Side-chain replacements in a nanobody against an actinomycete DNA-binding protein

The starting design is a 126-residue nanobody (VHH), modelled on a DNA-binding protein from Actinomycetes, or possibly one domain of it. Nothing here has been assayed: the structures and every effect on binding are computed.

Target: MRTFPAAVPLVDAGRAFGLGRTKTHELARAGEFPVPLIKIGSSYRARRSDILDALGIVDAEPAATAS

Starting design: QVQLVESGGGPVEAGGSLRLSCAASGRTEGIIWMAWFRQAPGKEREFLSVLIPVLDITSIADSVKGRFTMSRDPAKITVYLQMNGLKPEDTAVYYCAAPGNPNRHSVYSEDNYDDWGQGTQVTVSS

Predicted structure:
């Protein structure tokens, strides 16, 4: 099984919840983002596992690319 | 608003294969993932699969795992459902769907999805 990146950049995490870039940063600054955020340097990230749990996804697999 | 159009359905013999496509158009920058559902005659709509590009993941319903595979075209907002080993019980209308915003339900629940295609009929003969 391929390993997933453990942390997802803030904007990508926001898109997983249907949030645009502006709203994502707004909620992050307000401490109201749907999952905990990790500060790495000057950037925020969210754990992939927290995002999957919040979305209720079980048995996630790497996406296939059509050929 | 987003328009979703399924294609690729039709009649097929048991044991055969089909590849369904779902093309998105309109304001597609709001589409963050896409899912496939199906509805057999007299039954409720059933979740089949979801693909979330930004997380690079899929999830496939147990009932079709090993036979159906979901994929995407990286050049377009298009997802596919490859269906192998088809059985008569796979006969249904197949739908492509995209979630509402903000998304408040399980990805497996049809209630999480606001945008639906018209559906494409798959008929598997024995």
């Amino acid at each position: 099984m391929r390993t997933f990146p453990a942390a997802v950049p803030l904007v990508d995490a926001g898109r997983a919840f249907g949030l645009g870039r502006t709203k994502t940063h707004e909620l992050a600054r307000a401490g109201e983002f749907p999952v905990p955020l990790i500060k790495i340097g000057s950037s925020y990230r969210a754990r992939r596992s927290d995002i999957l749990d919040a979305l209720g996804i079980v048995d996630a697999e790497p996406a296939a690319t059509a050929s | 608003q987003v328009q979703l159009v399924e294609s690729g359905g039709g009649p097929v013999e048991a044991g055969g294969s089909l590849r369904l496509s779902c093309a998105a158009s309109g304001r597609t920058e709001g589409i963050i993932w896409m899912a496939w559902f199906r509805q057999a005659p007299g039954k409720e709509r059933e979740f089949l699969s979801v693909l979330i590009p930004v997380l690079d993941i899929t999830s496939i319903a147990d009932s079709v795992k090993g036979r159906f595979t979901m994929s995407r075209d990286p050049a377009k907002i298009t997802v596919y459902l490859q269906m192998n080993g088809l059985k008569p019980e796979d006969t249904a209308v197949y739908y492509c769907a995209a979630p509402g915003n903000p998304n408040r339900h399980s990805v497996y629940s049809e209630d999480n999805y606001d945008d639906w295609g018209q559906g494409t009929q798959v008929t598997v003969s024995s």

Residues are numbered sequentially along each chain, without an antibody numbering scheme. The binder's CDR1 and CDR2 lie against the target helix carrying Asp12, Arg15 and Ala16, and CDR3 touches the target's Ile57 and Val58. The target's C-terminal tail runs along CDR2 and the framework, with backbone hydrogen bonds joining binder Thr58 to Glu61, Asp56 to Ala63, and Arg72 to Ala64 and Ala66. Binder Lys65 forms a salt bridge with the target's Asp59, which also lies near the like-charged binder Asp62. Each candidate makes one replacement in the best design so far.

1. I57V shortens a CDR2 residue that packs against the target's Phe4, Leu52, Ile57 and Ala60. With it in place, the binder is predicted to match the starting design, which is kept. Valine only grazes the target's Arg48, Leu52 and tail, while binder Glu29 gains a backbone hydrogen bond to the target's Arg15. Losing one methyl group seems tolerable.

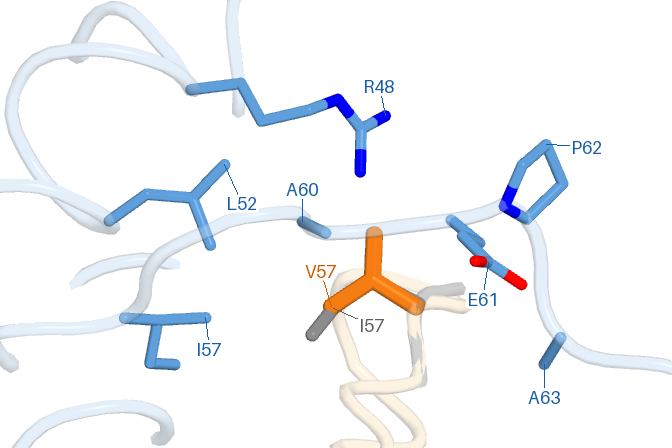
I57V near the target's Arg48, Leu52, Ile57 and Ala60 to Ala63, with the old side chain gray, the new one orange and target residues blue. Each close-up shows one of several predicted models, with close polar atoms joined by dashes; some don't hold up in repeat predictions, and the text doesn't count them.

2. V54Y puts an aromatic ring where CDR2's valine rests on the target's Asp12 and Ala16. This variant performs worse in the model than the starting design. It has no reliable pose, so its contacts are unknown, but tyrosine may be too large for a spot so close to the helix.

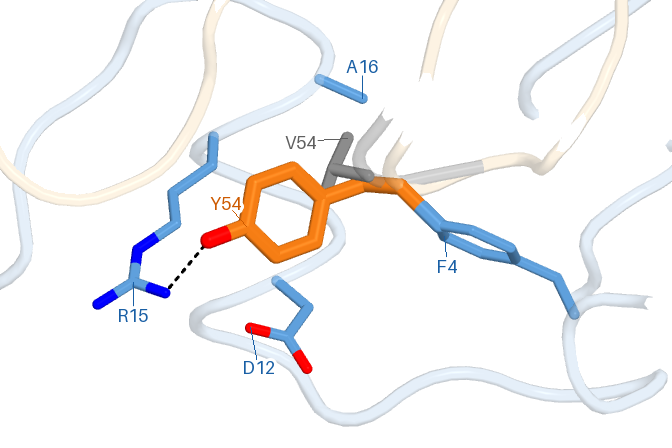
V54Y with the target's Phe4, Asp12, Arg15 and Ala16.

3. D56S removes a charge from a CDR2 residue whose backbone bonds to that of the target's Ala63. The replacement is predicted neither to help nor to hurt binding, and is not kept. Serine makes the same hydrogen bond, which suggests that the carboxylate adds little.

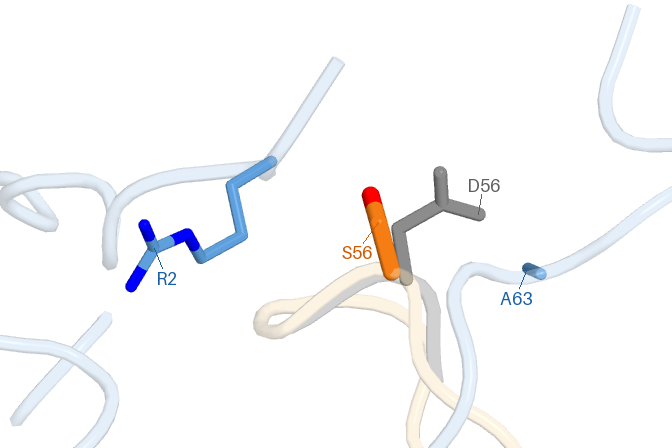
D56S with the target's Arg2 and Ala63.

4. I57Y enlarges the binder's isoleucine among the target's Phe4, Leu52, Ile57 and Ala60. With this change, the complex is expected to form less readily. The binder cannot be placed with confidence; a site that accepts isoleucine or valine may lack room for a phenol ring.

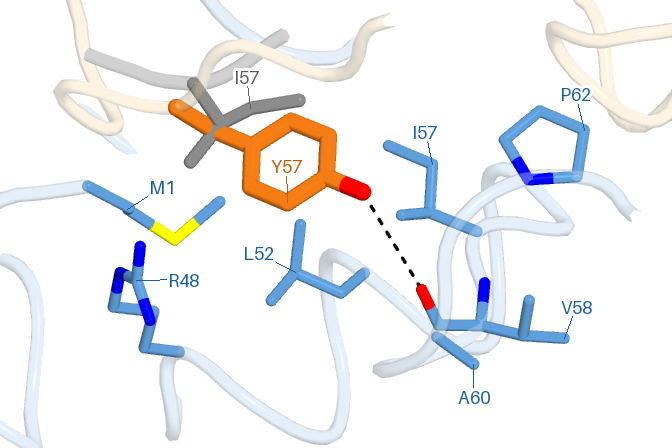
I57Y with the target's Met1, Arg48, Leu52, Ile57, Val58, Ala60 and Pro62.

5. S106L replaces a CDR3 serine that just brushes the target's Leu55. Predicted binding strength is higher than for the starting design, making this the best design so far. Leucine only lightly touches the target's Ala54, Leu55 and Gly56, but its surroundings shift. Binder Val107 gains a backbone hydrogen bond with the target's Leu55, His105 packs against Phe17, and Val54 against Arg15. Binder Leu55 and Ile57 lose the target's Ile51 and Leu52 respectively, and Tyr108 loses its bond to Val58. A nonpolar side chain probably helps seat CDR3 at the end of this helix.

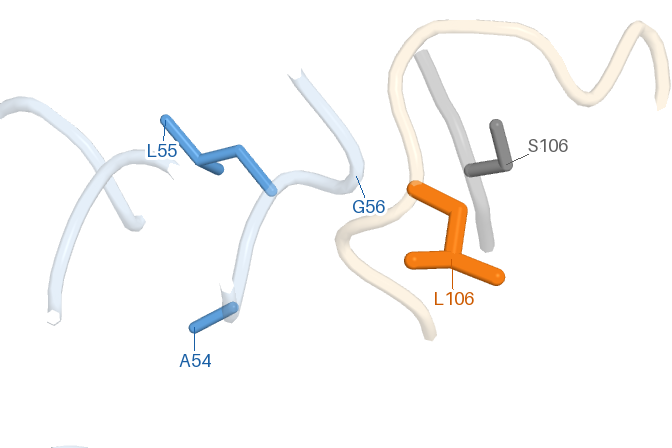
S106L with the target's Ala54, Leu55 and Gly56.

6. H105L changes the neighbouring CDR3 histidine, which now lies against the target's Phe17. With leucine there, the binder is predicted to underperform the best design so far. The Phe17 contact survives, so the contacts do not explain the drop; histidine's flat ring or its polarity may matter.

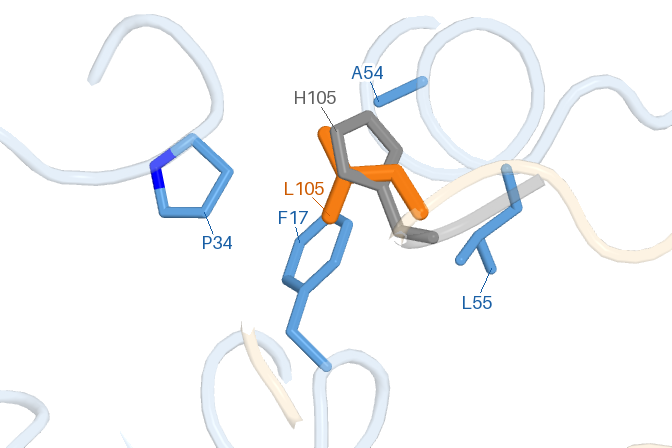
H105L with the target's Phe17, Pro34, Ala54 and Leu55.

7. L106E puts a charge where the binder's leucine skims the target's Ala54, Leu55 and Gly56. The variant performs worse in the model than the best design so far. Glutamate grazes only Leu55. Binder Val107 loses its hydrogen bond and packing with that residue, and Tyr108 leaves Gly56, although CDR2 gains packing on the target's Ile51, Leu52 and Ile57. A carboxylate probably sits poorly on this nonpolar edge.

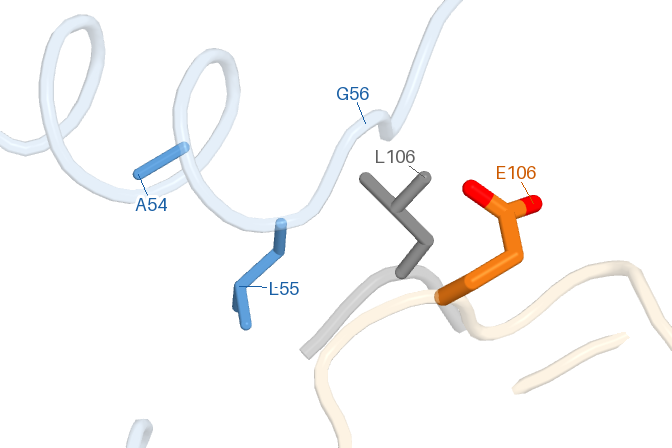
L106E with the target's Ala54, Leu55 and Gly56.

8. V54P replaces the binder valine that now contacts the target's Asp12, Arg15 and Ala16. It is predicted to hurt binding severely, and no dependable pose emerges. Proline removes a backbone NH and restricts the chain, which could distort CDR2. Together with the tyrosine result, this suggests that valine suits the position in both size and backbone geometry.

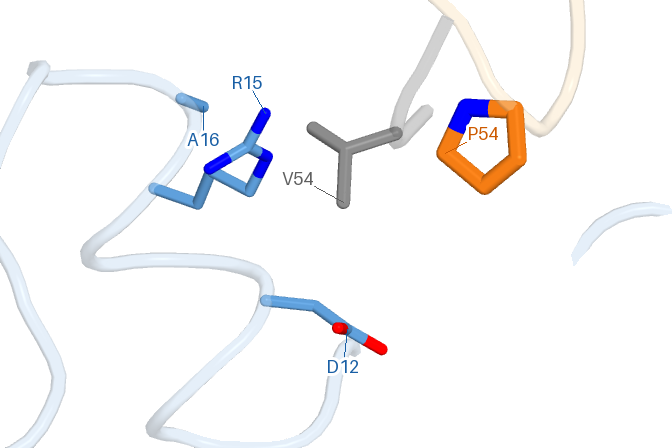
V54P laid onto the earlier design's pose, with the target's Asp12, Arg15 and Ala16.

9. I32Q makes a CDR1 residue polar where it sits over the target's Gly18. The complex is expected to form about as readily, so isoleucine stays. Glutamine packs against both Phe17 and Gly18; elsewhere, binder Ile52 gains the target's Ile57 and binder Leu55 loses Ala16. This position does not seem to require a hydrophobic side chain.

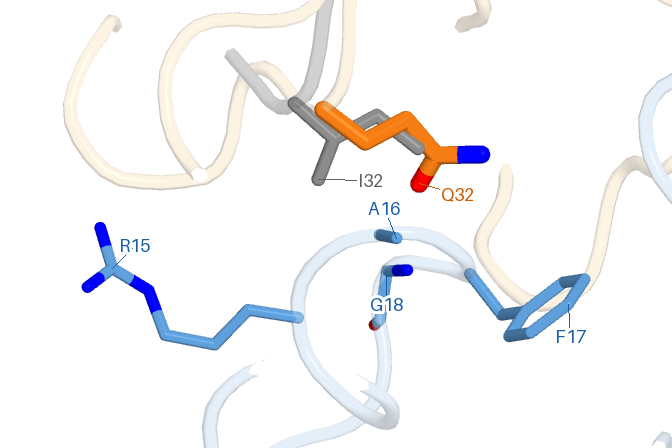
I32Q with the target's Arg15, Ala16, Phe17 and Gly18.

10. I57A trims the binder's isoleucine, now resting on the target's Ala60 and Glu61, to a methyl group. Computed binding strength is lower than for the best design so far. Alanine makes only glancing contacts, and binder Pro74 leaves the target's Thr65, though other CDR2 residues gain some packing. With valine tolerated and tyrosine disfavored earlier, a medium-sized aliphatic side chain seems the best fit.

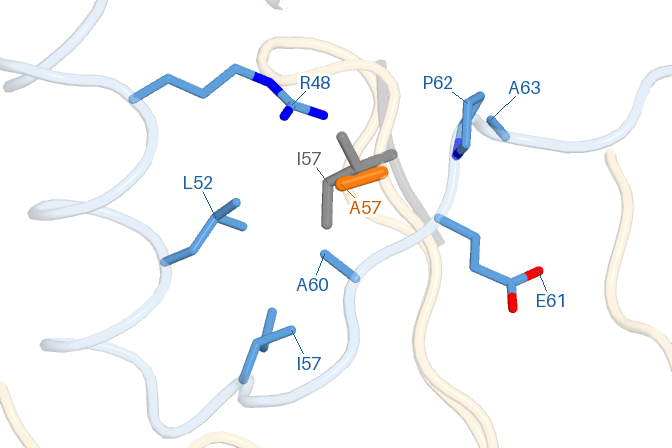
I57A with the target's Arg48, Leu52, Ile57 and Ala60 to Ala63.

11. L55R replaces the CDR2 leucine that packs against the target's Val8 and Ala16. With arginine in place, the binder is predicted to fall far short of the best design so far, and its pose is uncertain. The likely cost is putting a long, charged side chain into a nonpolar patch, close to the target's own Arg48.

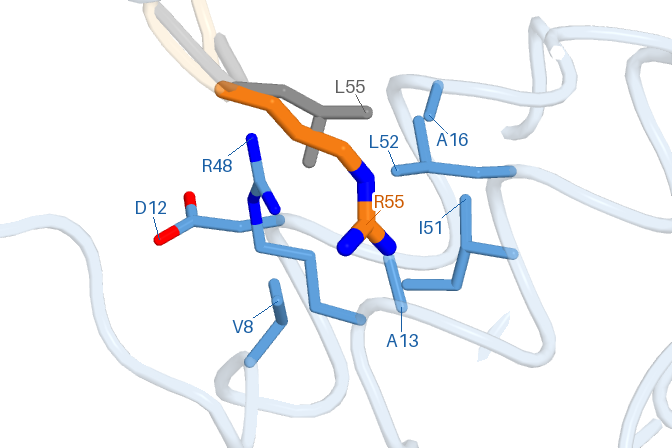
L55R laid onto the earlier design's pose, with the target's Val8, Asp12, Ala13, Ala16, Arg48, Ile51 and Leu52.

12. G30D adds a side chain to a CDR1 glycine that has no persistent contact with the target. The variant performs better in the model and becomes the best design so far. Aspartate just reaches the target's Arg15. No salt bridge appears, but looser charge attraction or a less flexible loop could account for the gain.

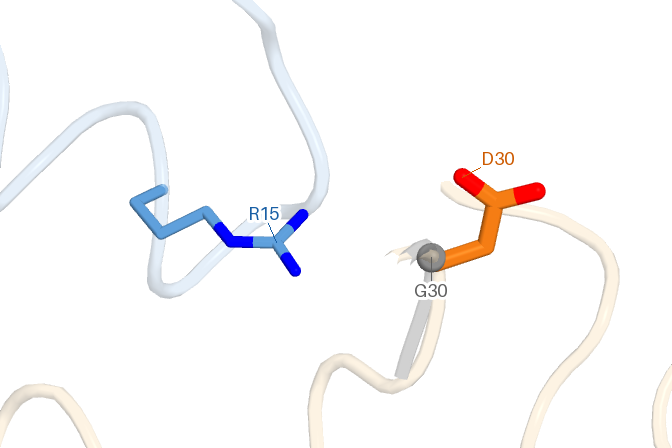
G30D with the target's Arg15.

13. G100T replaces a CDR3 glycine that likewise makes no lasting contact with the target. It is predicted to help binding and is carried forward. Threonine makes no lasting contact either, so the interface offers no explanation. A β-branched residue may steady the loop from within.

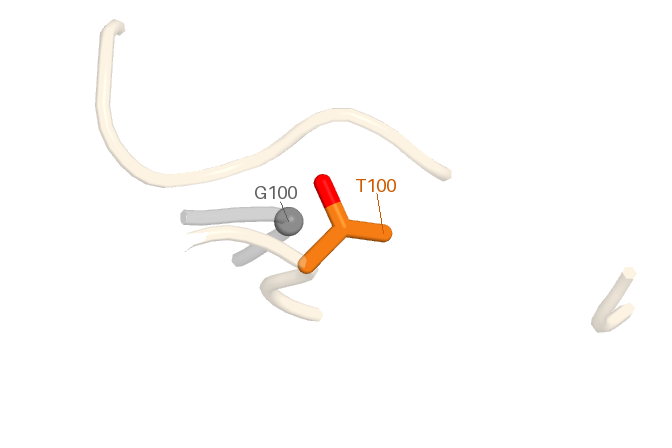
G100T, with no target residue close enough to be drawn.

14. T58H changes a CDR2 threonine that pairs with the backbone of the target's Glu61 and packs against Ala63. With histidine, the complex is expected to form much less readily. The backbone bond persists, and the ring packs against Glu61 and bonds to the backbone of Pro62. However, the Ala63 packing goes, and binder His105 loses the target's Pro34. Threonine, which favors extended backbones, may hold the tail in a better position despite histidine's extra bond.

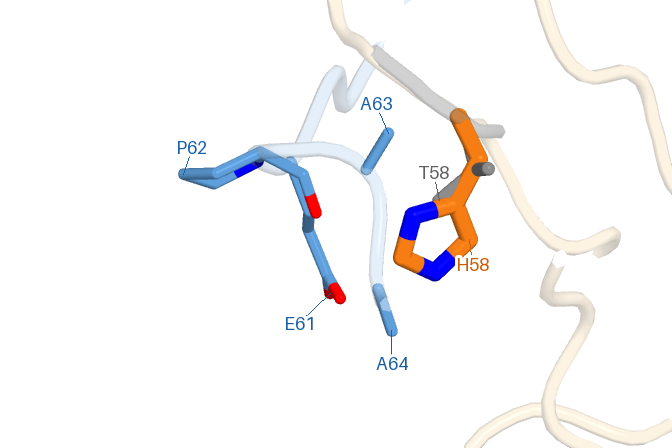
T58H with the target's Glu61, Pro62, Ala63 and Ala64.

15. L51F enlarges a CDR2 leucine that hardly reaches the target's Ala63. Predicted binding strength rises, and this becomes the best design so far. Phenylalanine packs against Ala63, while binder Arg72 gains packing there and a hydrogen bond to Thr65. Binder Ile32 also gains the target's Phe17, though binder Leu55 loses Ala16 and Pro102 loses Gly18. The ring probably fills space beside the tail and gives it firmer support.

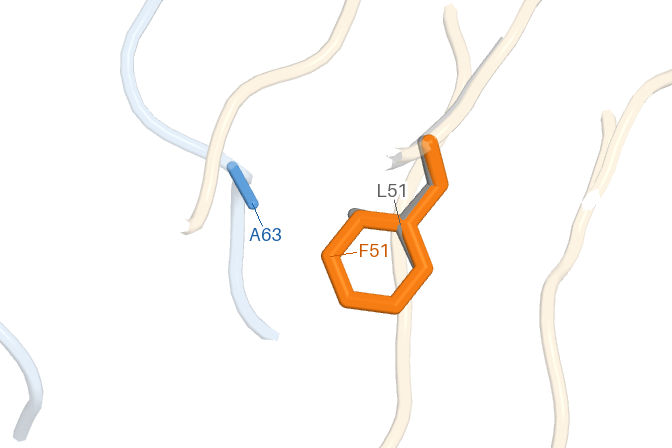
L51F with the target's Ala63.

16. I31G strips the side chain from a CDR1 residue whose backbone bonds to the target's Arg15. With glycine there, the binder is predicted to do far worse than the best design so far. The bond gives way to a faint contact, binder Ile32 loses the target's Phe17 and Gly18, and binder Leu55 loses Val8. Isoleucine probably maintains the loop shape on which these contacts depend.

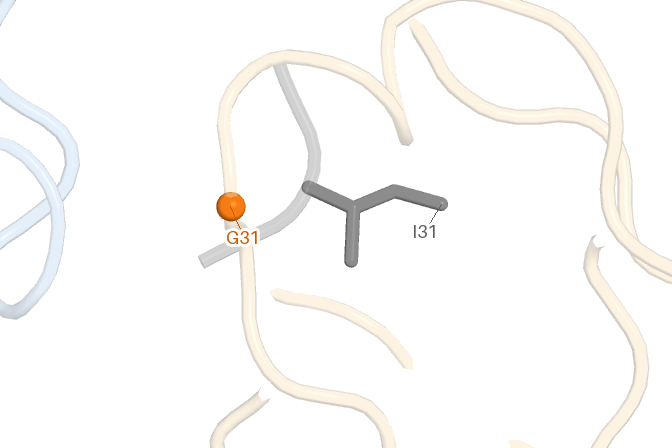
I31G with the old binder laid onto the new pose and no target residue close enough to be drawn.

17. E29D shortens another CDR1 residue whose backbone bonds to the target's Arg15. In the model, the variant performs on par with the best design so far, and glutamate stays. The bond and the charge both remain, although binder Ile32 loses the target's Phe17. Side-chain length seems to matter little here.

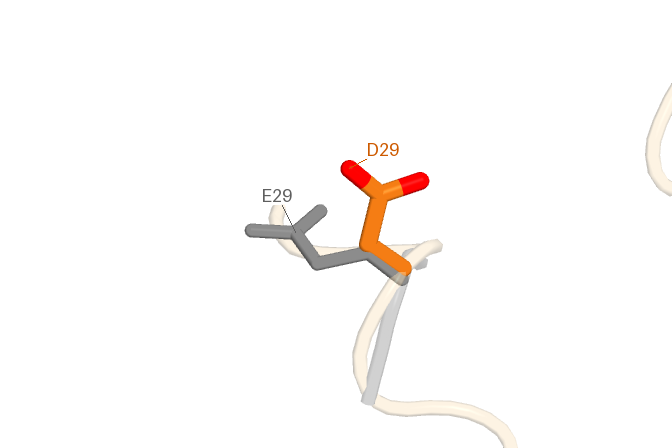
E29D, with no target residue close enough to be drawn.

18. L106G removes the CDR3 side chain that lightly touches the target's Ala54, Leu55 and Gly56. It is predicted to hurt binding badly. Glycine only brushes Leu55. Binder Trp33 and Asn103 lose their hydrogen bonds to the backbone of the target's Ala16 and Phe17 respectively, and Ile32 leaves Phe17, despite some regained CDR2 packing. Since leucine also outperforms serine and glutamate, its nonpolar bulk probably positions CDR3, while glycine may loosen the loop further.

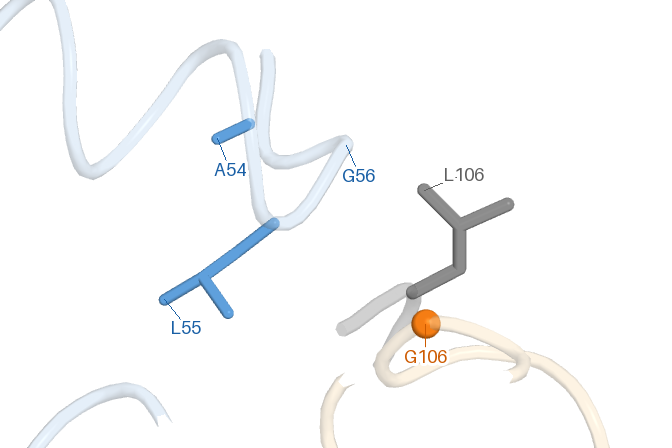
L106G with the target's Ala54, Leu55 and Gly56.

19. D56Y puts a ring on the CDR2 residue that pairs with the backbone of the target's Ala63. The complex is expected to form less readily, so aspartate stays. The backbone bond holds, but binder Arg72 loses its packing on Ala63 and its bond to Thr65. As serine was tolerated earlier, the trouble is more likely added bulk than lost charge.

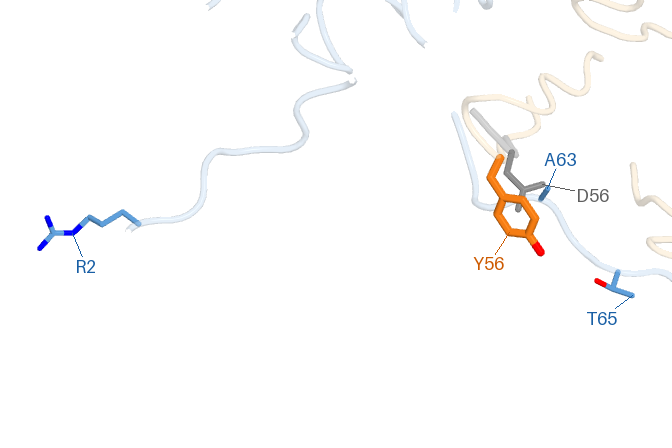
D56Y with the target's Arg2, Ala63 and Thr65.

The best design overall comes from candidate 15 and carries G30D, L51F, G100T and S106L. It is predicted to bind far better than the starting design, with a confidently modelled interface.

Final design: QVQLVESGGGPVEAGGSLRLSCAASGRTEDIIWMAWFRQAPGKEREFLSVFIPVLDITSIADSVKGRFTMSRDPAKITVYLQMNGLKPEDTAVYYCAAPTNPNRHLVYSEDNYDDWGQGTQVTVSS

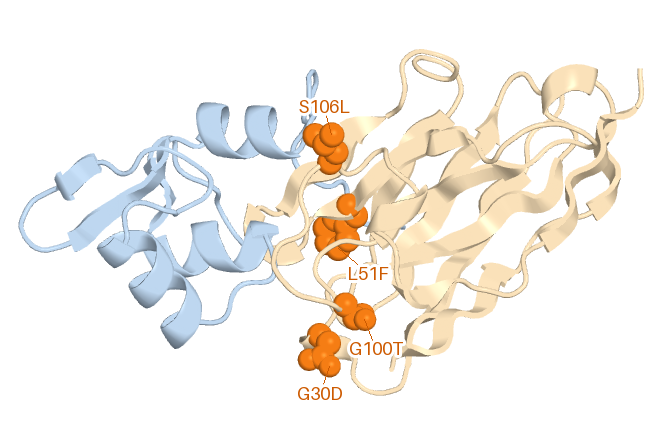
The whole final complex, with the target pale blue, the binder pale orange and the side chains that differ from the start as orange spheres.

The predictions favor a binder that holds three parts of this target. Around the target's Val8 and Asp12 to Gly18, they favor valine at binder position 54 and nonpolar leucine at 55. Ile31 appears to shape CDR1 for backbone bonding to Arg15, with an acidic residue welcome at 30 and some latitude at 29 and 32. Binder Trp33, Asn103 and Arg104 bond to the backbone of the target's Ala16 and Phe17, and histidine is preferred to leucine at 105.

At the target's Ala54 to Ile57, the predictions favor leucine at binder position 106, apparently helping Val107 bond to the target's Leu55, with threonine rather than glycine farther back at 100. Along the tail, they favor keeping the backbone pairing through binder residues 56, 58 and 72, with an aromatic ring at 51, a small polar side chain at 56, a medium aliphatic one at 57 and threonine at 58.

The replacements to avoid, on these predictions, are tyrosine at binder positions 54, 56 and 57, histidine at 58, proline at 54, arginine at 55, glutamate at 106, alanine at 57, and glycine at 31 or 106.